Researcher: The target is the protein with UniProt accession B9LUV3: MVSLGLVVARFNDSVTEPMAEAAREAATDRDAVIVDEVSVPGAYDSPLAADRLARRDDVDAVAVVGAIVTGDTDHDHVIASATADKLTQVSLDRDTPVTFGVSGPGMSGAEARERIDKGADAAEAAIDLADELD

The starting antibody Fv is: VH: QVQLVQSGAEVKKPGASVKVSCKGSGYTFTKYWMHWVRQAPGQRLEWIGEIYPGDSDTYYNQKFKGRVTLTVDISASTAYMELSSLRSEDTAVYYCARGRWVYHTGSYMDVWGQGTLVTVSS VL: DVVMTQSPLSLPVTPGEPASISCRSSQSLLHSRGNTYLSWYLQKPGQSPQLLIYGISNRFSGVPDRFSGSGSGTDFTLKISRVEAEDVGVYYCMQGTHYPYTFGQGTKVEIK

Folding the sequences together gives this model.
């Protein structure tokens, strides 16, 4: 049974709240347990929360869900890349899987709903990595 | 009690614009989607778009692209729909409707305004 | 756009008898990970629409248990186990799986 930490960004909660719901359902479907959930203001703030969770002995992996929306798509991609880089560093430093389900600006209705599924994908990837690398 | 109260009926000429208001009360305005739906006489319901007041996330039916703008005034708990370049086929009752998006069950519209008749005639 | 087709378009019923309304979509309403976003609304004469059923089969708060929804994929059904006089009006299905959201043409239920 994988013990999962979950980090949820509050920014753009029209997206991130459903993403967190999707992540929790995915964990339940895999018989994993979310042992703690940390809320942060935005996705850019997630590396510190992920680091704190990854330090815990009772956390096997961390999933991060967030949205990065500024209205400038080039700037949004830079912020997303920087966040992903720091989350990868946390994973390597703590020898703990850290996955990042991030939603950027939606371009269409189909793309908007696809963003929600990234929450479930992040949780499943974290569980898969915890199982594989144990 | 959750209520949505819309602005009154409007008569417009082709080419004009209309702005319909929808005031919400009895709930946290920023935590629910606001949908706009219209119904031409004797026709089915037609979804126009939705806006989330908490972060202004907005989606439009592409049929109305470039003609419709959804906005909110959070301090007044009021949503607005503006439709420009009006044509006679835009004659309809326009509804606002509150909804949530839930991952397992999707979007649904649980409280509806009373409707606003917009008549477009020359 | 996803086309929603209701059958029948007119449904005269005798009070106390069951009624069944079909709703068919032009493409699958199954979203990734198995969720399906279909809802049913009733528009009583002279009123705004009101929500009956969401997520195929979930009754909204205050909706009588004589209403039930079922279906999957492209085929969905609303059933009324015993029609009452207050159930008259136009019933609409709506899909919320694909943008734009689309409604069926409506089924007018009336007492014969």
């Amino acid at each position: 049974m994988v013990s999962l930490g979950l980090v949820v960004a509050r920014f753009n909660d029209s997206v991130t709240e459903p993403m967190a719901e999707a992540a929790r359902e995915a964990a339940t479907d895999r018989d994993a347990v979310i042992v703690d959930e940390v809320s942060v203001p935005g996705a850019y703030d997630s590396p510190l929360a992920a680091d704190r969770l990854a330090r815990r002995d009772d956390v096997d992996a961390v999933a991060v869900v967030g949205a990065i929306v500024t209205g400038d798509t080039d700037h949004d991609h830079v912020i997303a890349s920087a966040t992903a880089d720091k989350l990868t560093q946390v994973s390597l430093d703590r020898d703990t899987p850290v996955t990042f389900g991030v939603s950027g600006p939606g371009m269409s209705g189909a793309e908007a709903r696809e963003r929600i599924d990234k929450g479930a994908d992040a949780a499943e990837a974290a569980i898969d990595l915890a199982d594989e690398l144990d | 009690q959750v209520q949505l109260v819309q602005s009154g009926a409007e008569v417009k000429k082709p080419g004009a614009s209309v702005k319909v208001s929808c005031k919400g009360s009895g709930y946290t305005f920023t935590k629910y989607w606001m949908h706009w739906v219209r119904q031409a006489p004797g026709q089915r319901l037609e979804w126009i778009g939705e806006i989330y007041p908490g972060d202004s996330d907005t989606y439009y039916n592409q049929k109305f692209k470039g003609r419709v703008t959804l906005t909110v005034d959070i301090s007044a708990s009021t949503a607005y729909m503006e439709l420009s370049s009006l044509r006679s086929e835009d004659t309809a009752v326009y509804y606002c409707a509150r909804g949530r998006w839930v991952y397992h069950t999707g979007s649904y519209m649980d409280v509806w305004g009373q409707g606003t008749l917009v008549t477009v005639s020359s | 756009d996803v086309v929603m087709t209701q059958s029948p378009l007119s449904l005269p019923v005798t009070p106390g008898e069951p009624a069944s309304i079909s709703c068919r979509s032009s493409q699958s309403l199954l979203h990734s990970r198995g969720n399906t976003y279909l809802s049913w609304y009733l528009q009583k004469p002279g009123q705004s629409p009101q929500l009956l059923i969401y997520g195929i089969s979930n009754r909204f708060s205050g909706v009588p248990d004589r209403f039930s929804g079922s279906g999957s994929g492209t085929d969905f059904t609303l059933k009324i186990s015993r029609v009452e006089a207050e159930d008259v009006g136009v019933y609409y299905c709506m899909q919320g799986t694909h943008y734009p959201y689309t409604f069926g043409q409506g089924t007018k239920v009336e007492i014969k």

Modeller: All structures and binding effects here are computed predictions, not measurements.

Researcher: Numbering each chain sequentially, what do heavy H104K, light R59T and light Y99W do?

Modeller: They give a predicted gain, and this mutant becomes the parent. Heavy K104 forms a salt bridge with target E25, where histidine made a hydrogen bond. Light W99 gives up a hydrogen bond to target R113 but spreads from G109 onto A110 and A112. Light 59 has no lasting contact either way.

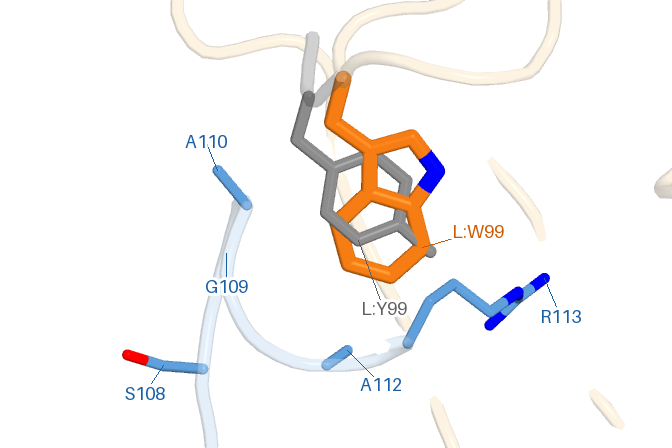
Light Y99W beside target G109, A110, A112 and R113, with the old side chain gray, the new orange and the target blue. In every panel, a dashed line is a polar contact in that particular model; only those that persist from model to model count as bonds in the text.

Researcher: What about reversing two of those, with light T59R and W99Y?

Modeller: Computed binding holds level, and the parent stays. Light Y99 recovers its hydrogen bond to target R113. Only heavy H104K remains here, so it probably accounts for the earlier gain, by bringing positive charge to an acidic patch.

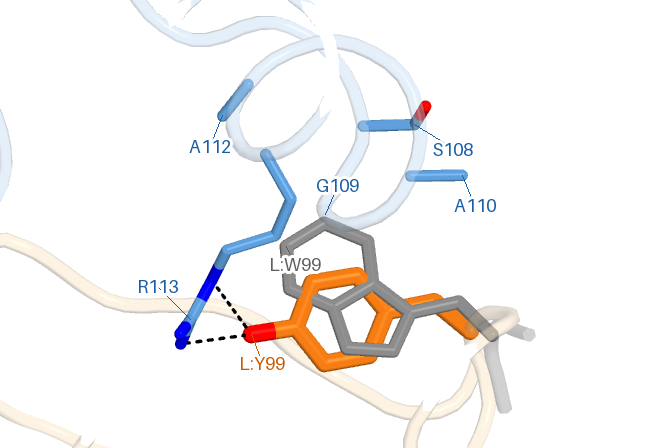
Light W99Y near target G109, A110, A112 and R113.

Researcher: And light H31W?

Modeller: No real difference is predicted, so it is dropped. The histidine grazes target R113 and D117, while tryptophan rests against R113 and E114. Salt bridges shift too: heavy K104 moves from target E25 to D29, and light R33 gains one with target D117.

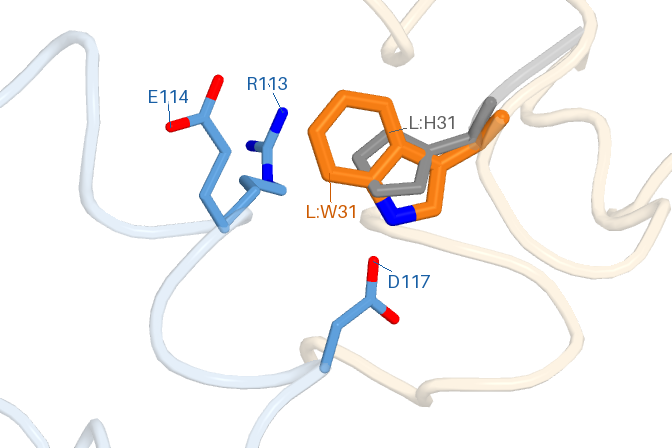
Light H31W with target R113, E114 and D117.

Researcher: How do heavy D57E and light H31Y fare?

Modeller: Computed binding goes up, and both carry forward. In CDR-H2, the longer heavy E57 keeps the salt bridge to target R115 and moves its hydrogen bond from S14 to N12. In CDR-L1, light Y31 lies against target R113 and D117 and hydrogen-bonds to the R113 backbone. Light R33 also pairs with target D117. Either change could be responsible.

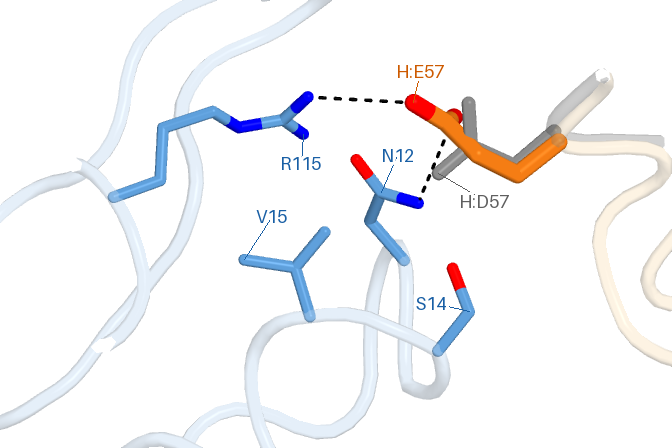
Heavy D57E among target N12, S14, V15 and R115.

Researcher: What happens with heavy E57D and V102T?

Modeller: A predicted loss, so neither is kept. Heavy D57 settles on target S14, losing N12 and R115, and heavy Y52 and D55 lose hydrogen bonds to target D13 and N12. Heavy 102 only brushes target E21 either way, which points to the shorter acid as the likelier cause.

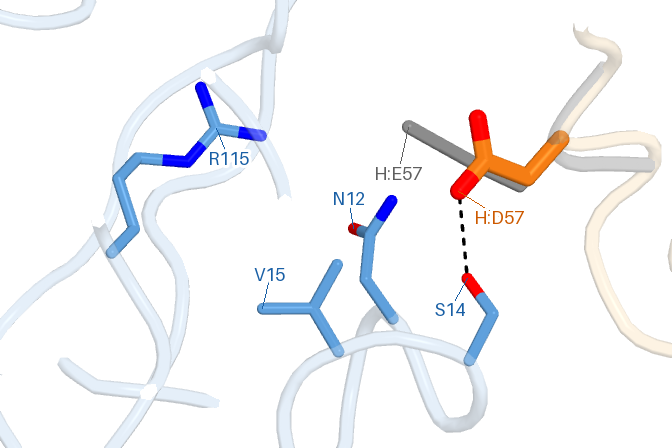
Heavy E57D beside target N12, S14, V15 and R115.

Researcher: Suppose heavy V102T comes with light T59R and W99Y instead?

Modeller: The prediction is about even, and the parent stands. Light Y99 adds packing and a hydrogen bond with target R113, while heavy Y52 loses its packing against target D13. Heavy T102 seems tolerated, strengthening the case against heavy E57D in the previous mutant.

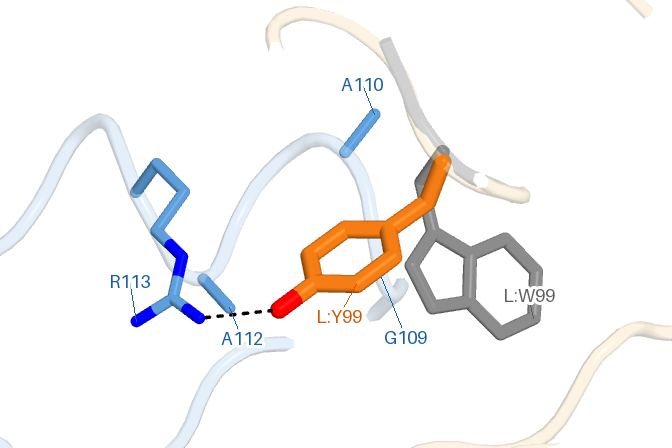
Light W99Y with target G109, A110, A112 and R113.

Researcher: What about heavy E57D with light N35K and W99Y?

Modeller: Computed binding goes down slightly, and the mutant is set aside. Light K35 makes a salt bridge with target E25, which asparagine hardly reaches, and light Y99 shifts from target G109 to R113. However, heavy D57 again loses target N12 and R115, and light R33 loses its bridge to target D117, perhaps outweighing the new pair.

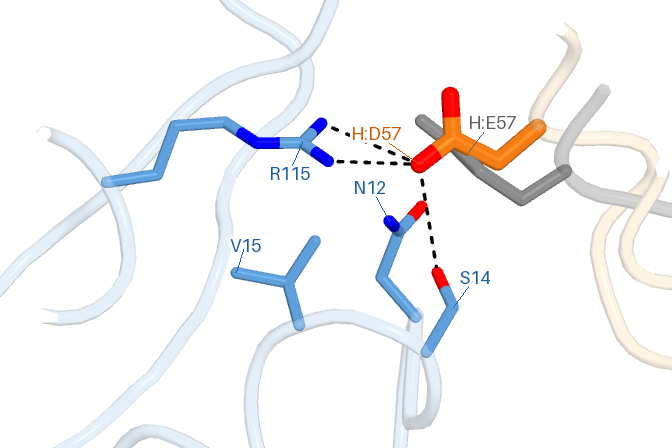
Heavy E57D near target N12, S14, V15 and R115.

Researcher: And heavy E57D with light H98K and W99Y?

Modeller: That is a predicted loss, leaving the parent in place. Light 98 makes no lasting contact, and light Y99 engages target R113. Heavy D57 keeps the bridge to target R115 this time, yet still trades N12 for S14. Glutamate's advantage may therefore lie in reaching N12, though no mutant changes that position alone.

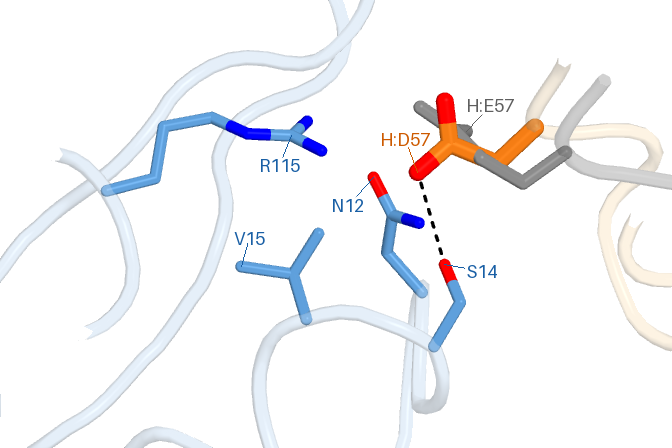
Heavy E57D with target N12, S14, V15 and R115.

Researcher: What do light T59R and W99Y do on the current parent?

Modeller: They bring a slight predicted loss and are not kept. Light Y99 lies against target G109 and R113, here without a hydrogen bond, and light R59 has no stable partner. This pair was neutral earlier, and the contacts don't clearly explain the dip.

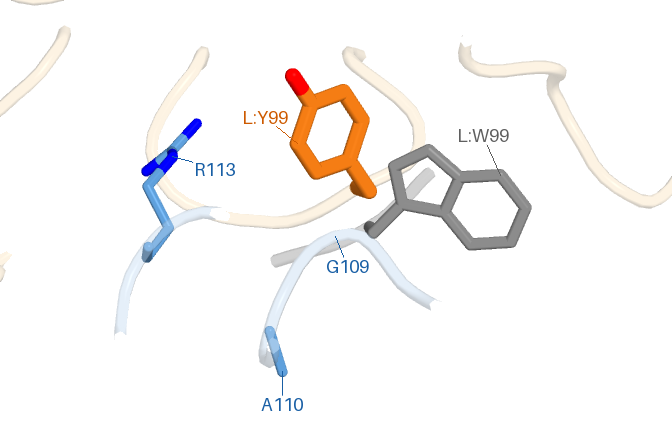
Light W99Y beside target G109, A110 and R113.

Researcher: How about heavy V102T plus light N35K, S39N, G96S and W99Y?

Modeller: Computed binding goes up slightly, making this the parent. Light K35 bridges to target E25, now with heavy E57 retained, and light Y99 adds packing against target R113. Heavy T102 still only skims target E21, while light N39 and S96 have no lasting contacts. The new charge pair is a plausible cause, but it isn't isolated.

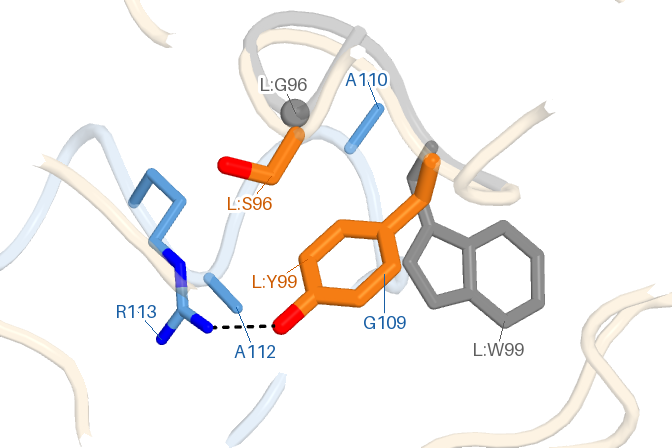
Light W99Y and G96S near target G109, A110, A112 and R113.

Researcher: What does heavy S107D do?

Modeller: Predicted binding is essentially unchanged, so serine stays. The aspartate gives this CDR-H3 position a salt bridge with target R113, but heavy E57 loses its bridge to target R115. The two may cancel.

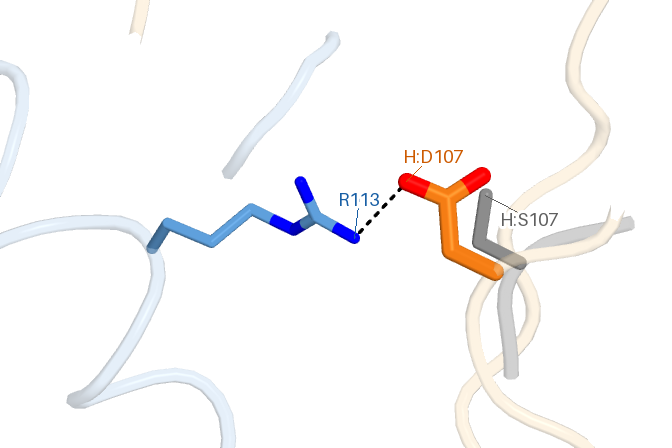
Heavy S107D with target R113.

Researcher: And light Y31W with light N39S?

Modeller: It is a predicted tie, and the parent remains. Light W31 still covers target R113 and hydrogen-bonds to D117 instead of the R113 backbone, while light R33 loses its bridge to that aspartate. Light 39 has no stable contact in either form.

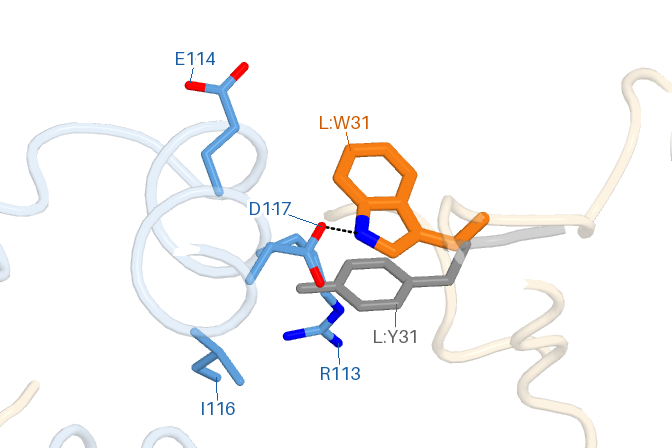
Light Y31W among target R113, E114, I116 and D117.

Researcher: What comes of heavy K104R?

Modeller: Computed binding hardly moves, so lysine is retained. Both residues make a backbone hydrogen bond with target E21, and both are positive, which may make them interchangeable. Heavy D55 and E57 lose their bonds to target N12, and heavy E57 its bridge to target R115, so those contacts alone cannot explain the earlier losses.

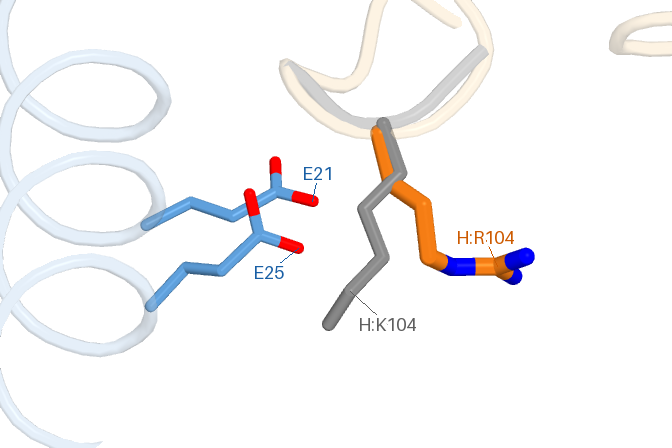
Heavy K104R near target E21 and E25.

Researcher: What about heavy R100K with light Y31W and S96H?

Modeller: Neither gain nor loss is predicted, and none is adopted. Light H96 adds a backbone hydrogen bond with target R113, and light W31 contacts target R113, E114 and D117. Meanwhile, light Y99 loses its packing and light R33 its bridge to target D117, suggesting an even trade. Heavy 100 has no lasting contact.

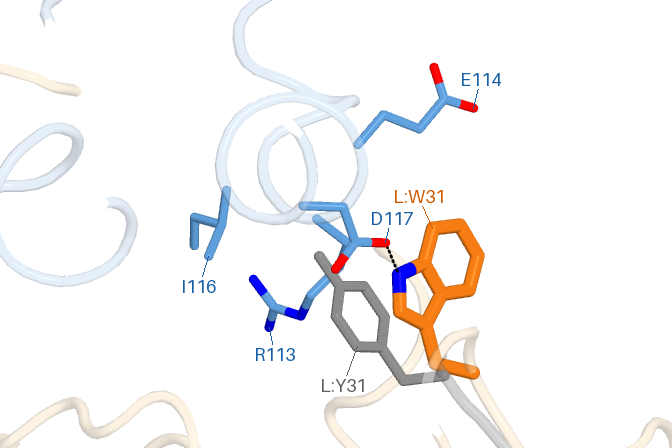
Light Y31W beside target R113, E114, I116 and D117.

Researcher: Which design is best overall?

Modeller: The one carrying heavy D57E, V102T and H104K with light H31Y, N35K, S39N, R59T and G96S. Its predicted gain over the start is large, with moderate confidence in the modelled interface.

Its sequence is: VH: QVQLVQSGAEVKKPGASVKVSCKGSGYTFTKYWMHWVRQAPGQRLEWIGEIYPGDSETYYNQKFKGRVTLTVDISASTAYMELSSLRSEDTAVYYCARGRWTYKTGSYMDVWGQGTLVTVSS VL: DVVMTQSPLSLPVTPGEPASISCRSSQSLLYSRGKTYLNWYLQKPGQSPQLLIYGISNTFSGVPDRFSGSGSGTDFTLKISRVEAEDVGVYYCMQSTHYPYTFGQGTKVEIK

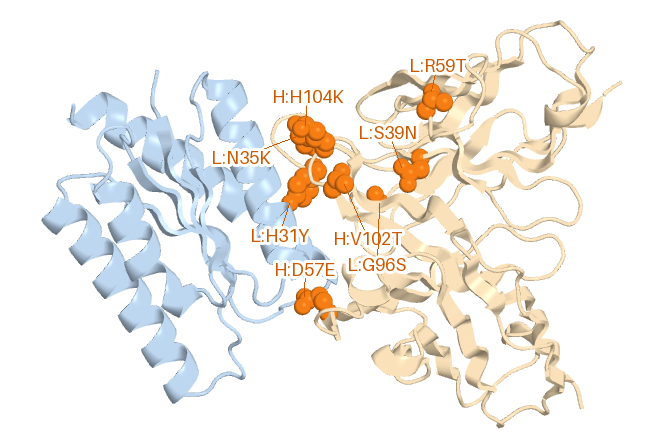
The final complex, with the target pale blue, the binder pale orange and side chains that differ from the start as orange spheres.

Researcher: What does this target want from a binder?

Modeller: The predictions favor positive side chains facing its acidic helices: lysine or arginine at heavy 104 near target E21 and E25, light K35 at target E25, and light R33 at target D117, D121 and E124. They also favor glutamate at heavy 57, between target N12 and R115.

Aromatics supply most of the packing. Heavy W33, Y52, W101 and Y103, never varied here, cover target S14, P18, A22 and I116. Light 31 and 99 take tyrosine or tryptophan around target R113.

Avoid shortening heavy 57 back to aspartate, which accompanies a predicted loss each time, and don't count on extra contacts with target R113, which repeatedly leave computed binding level.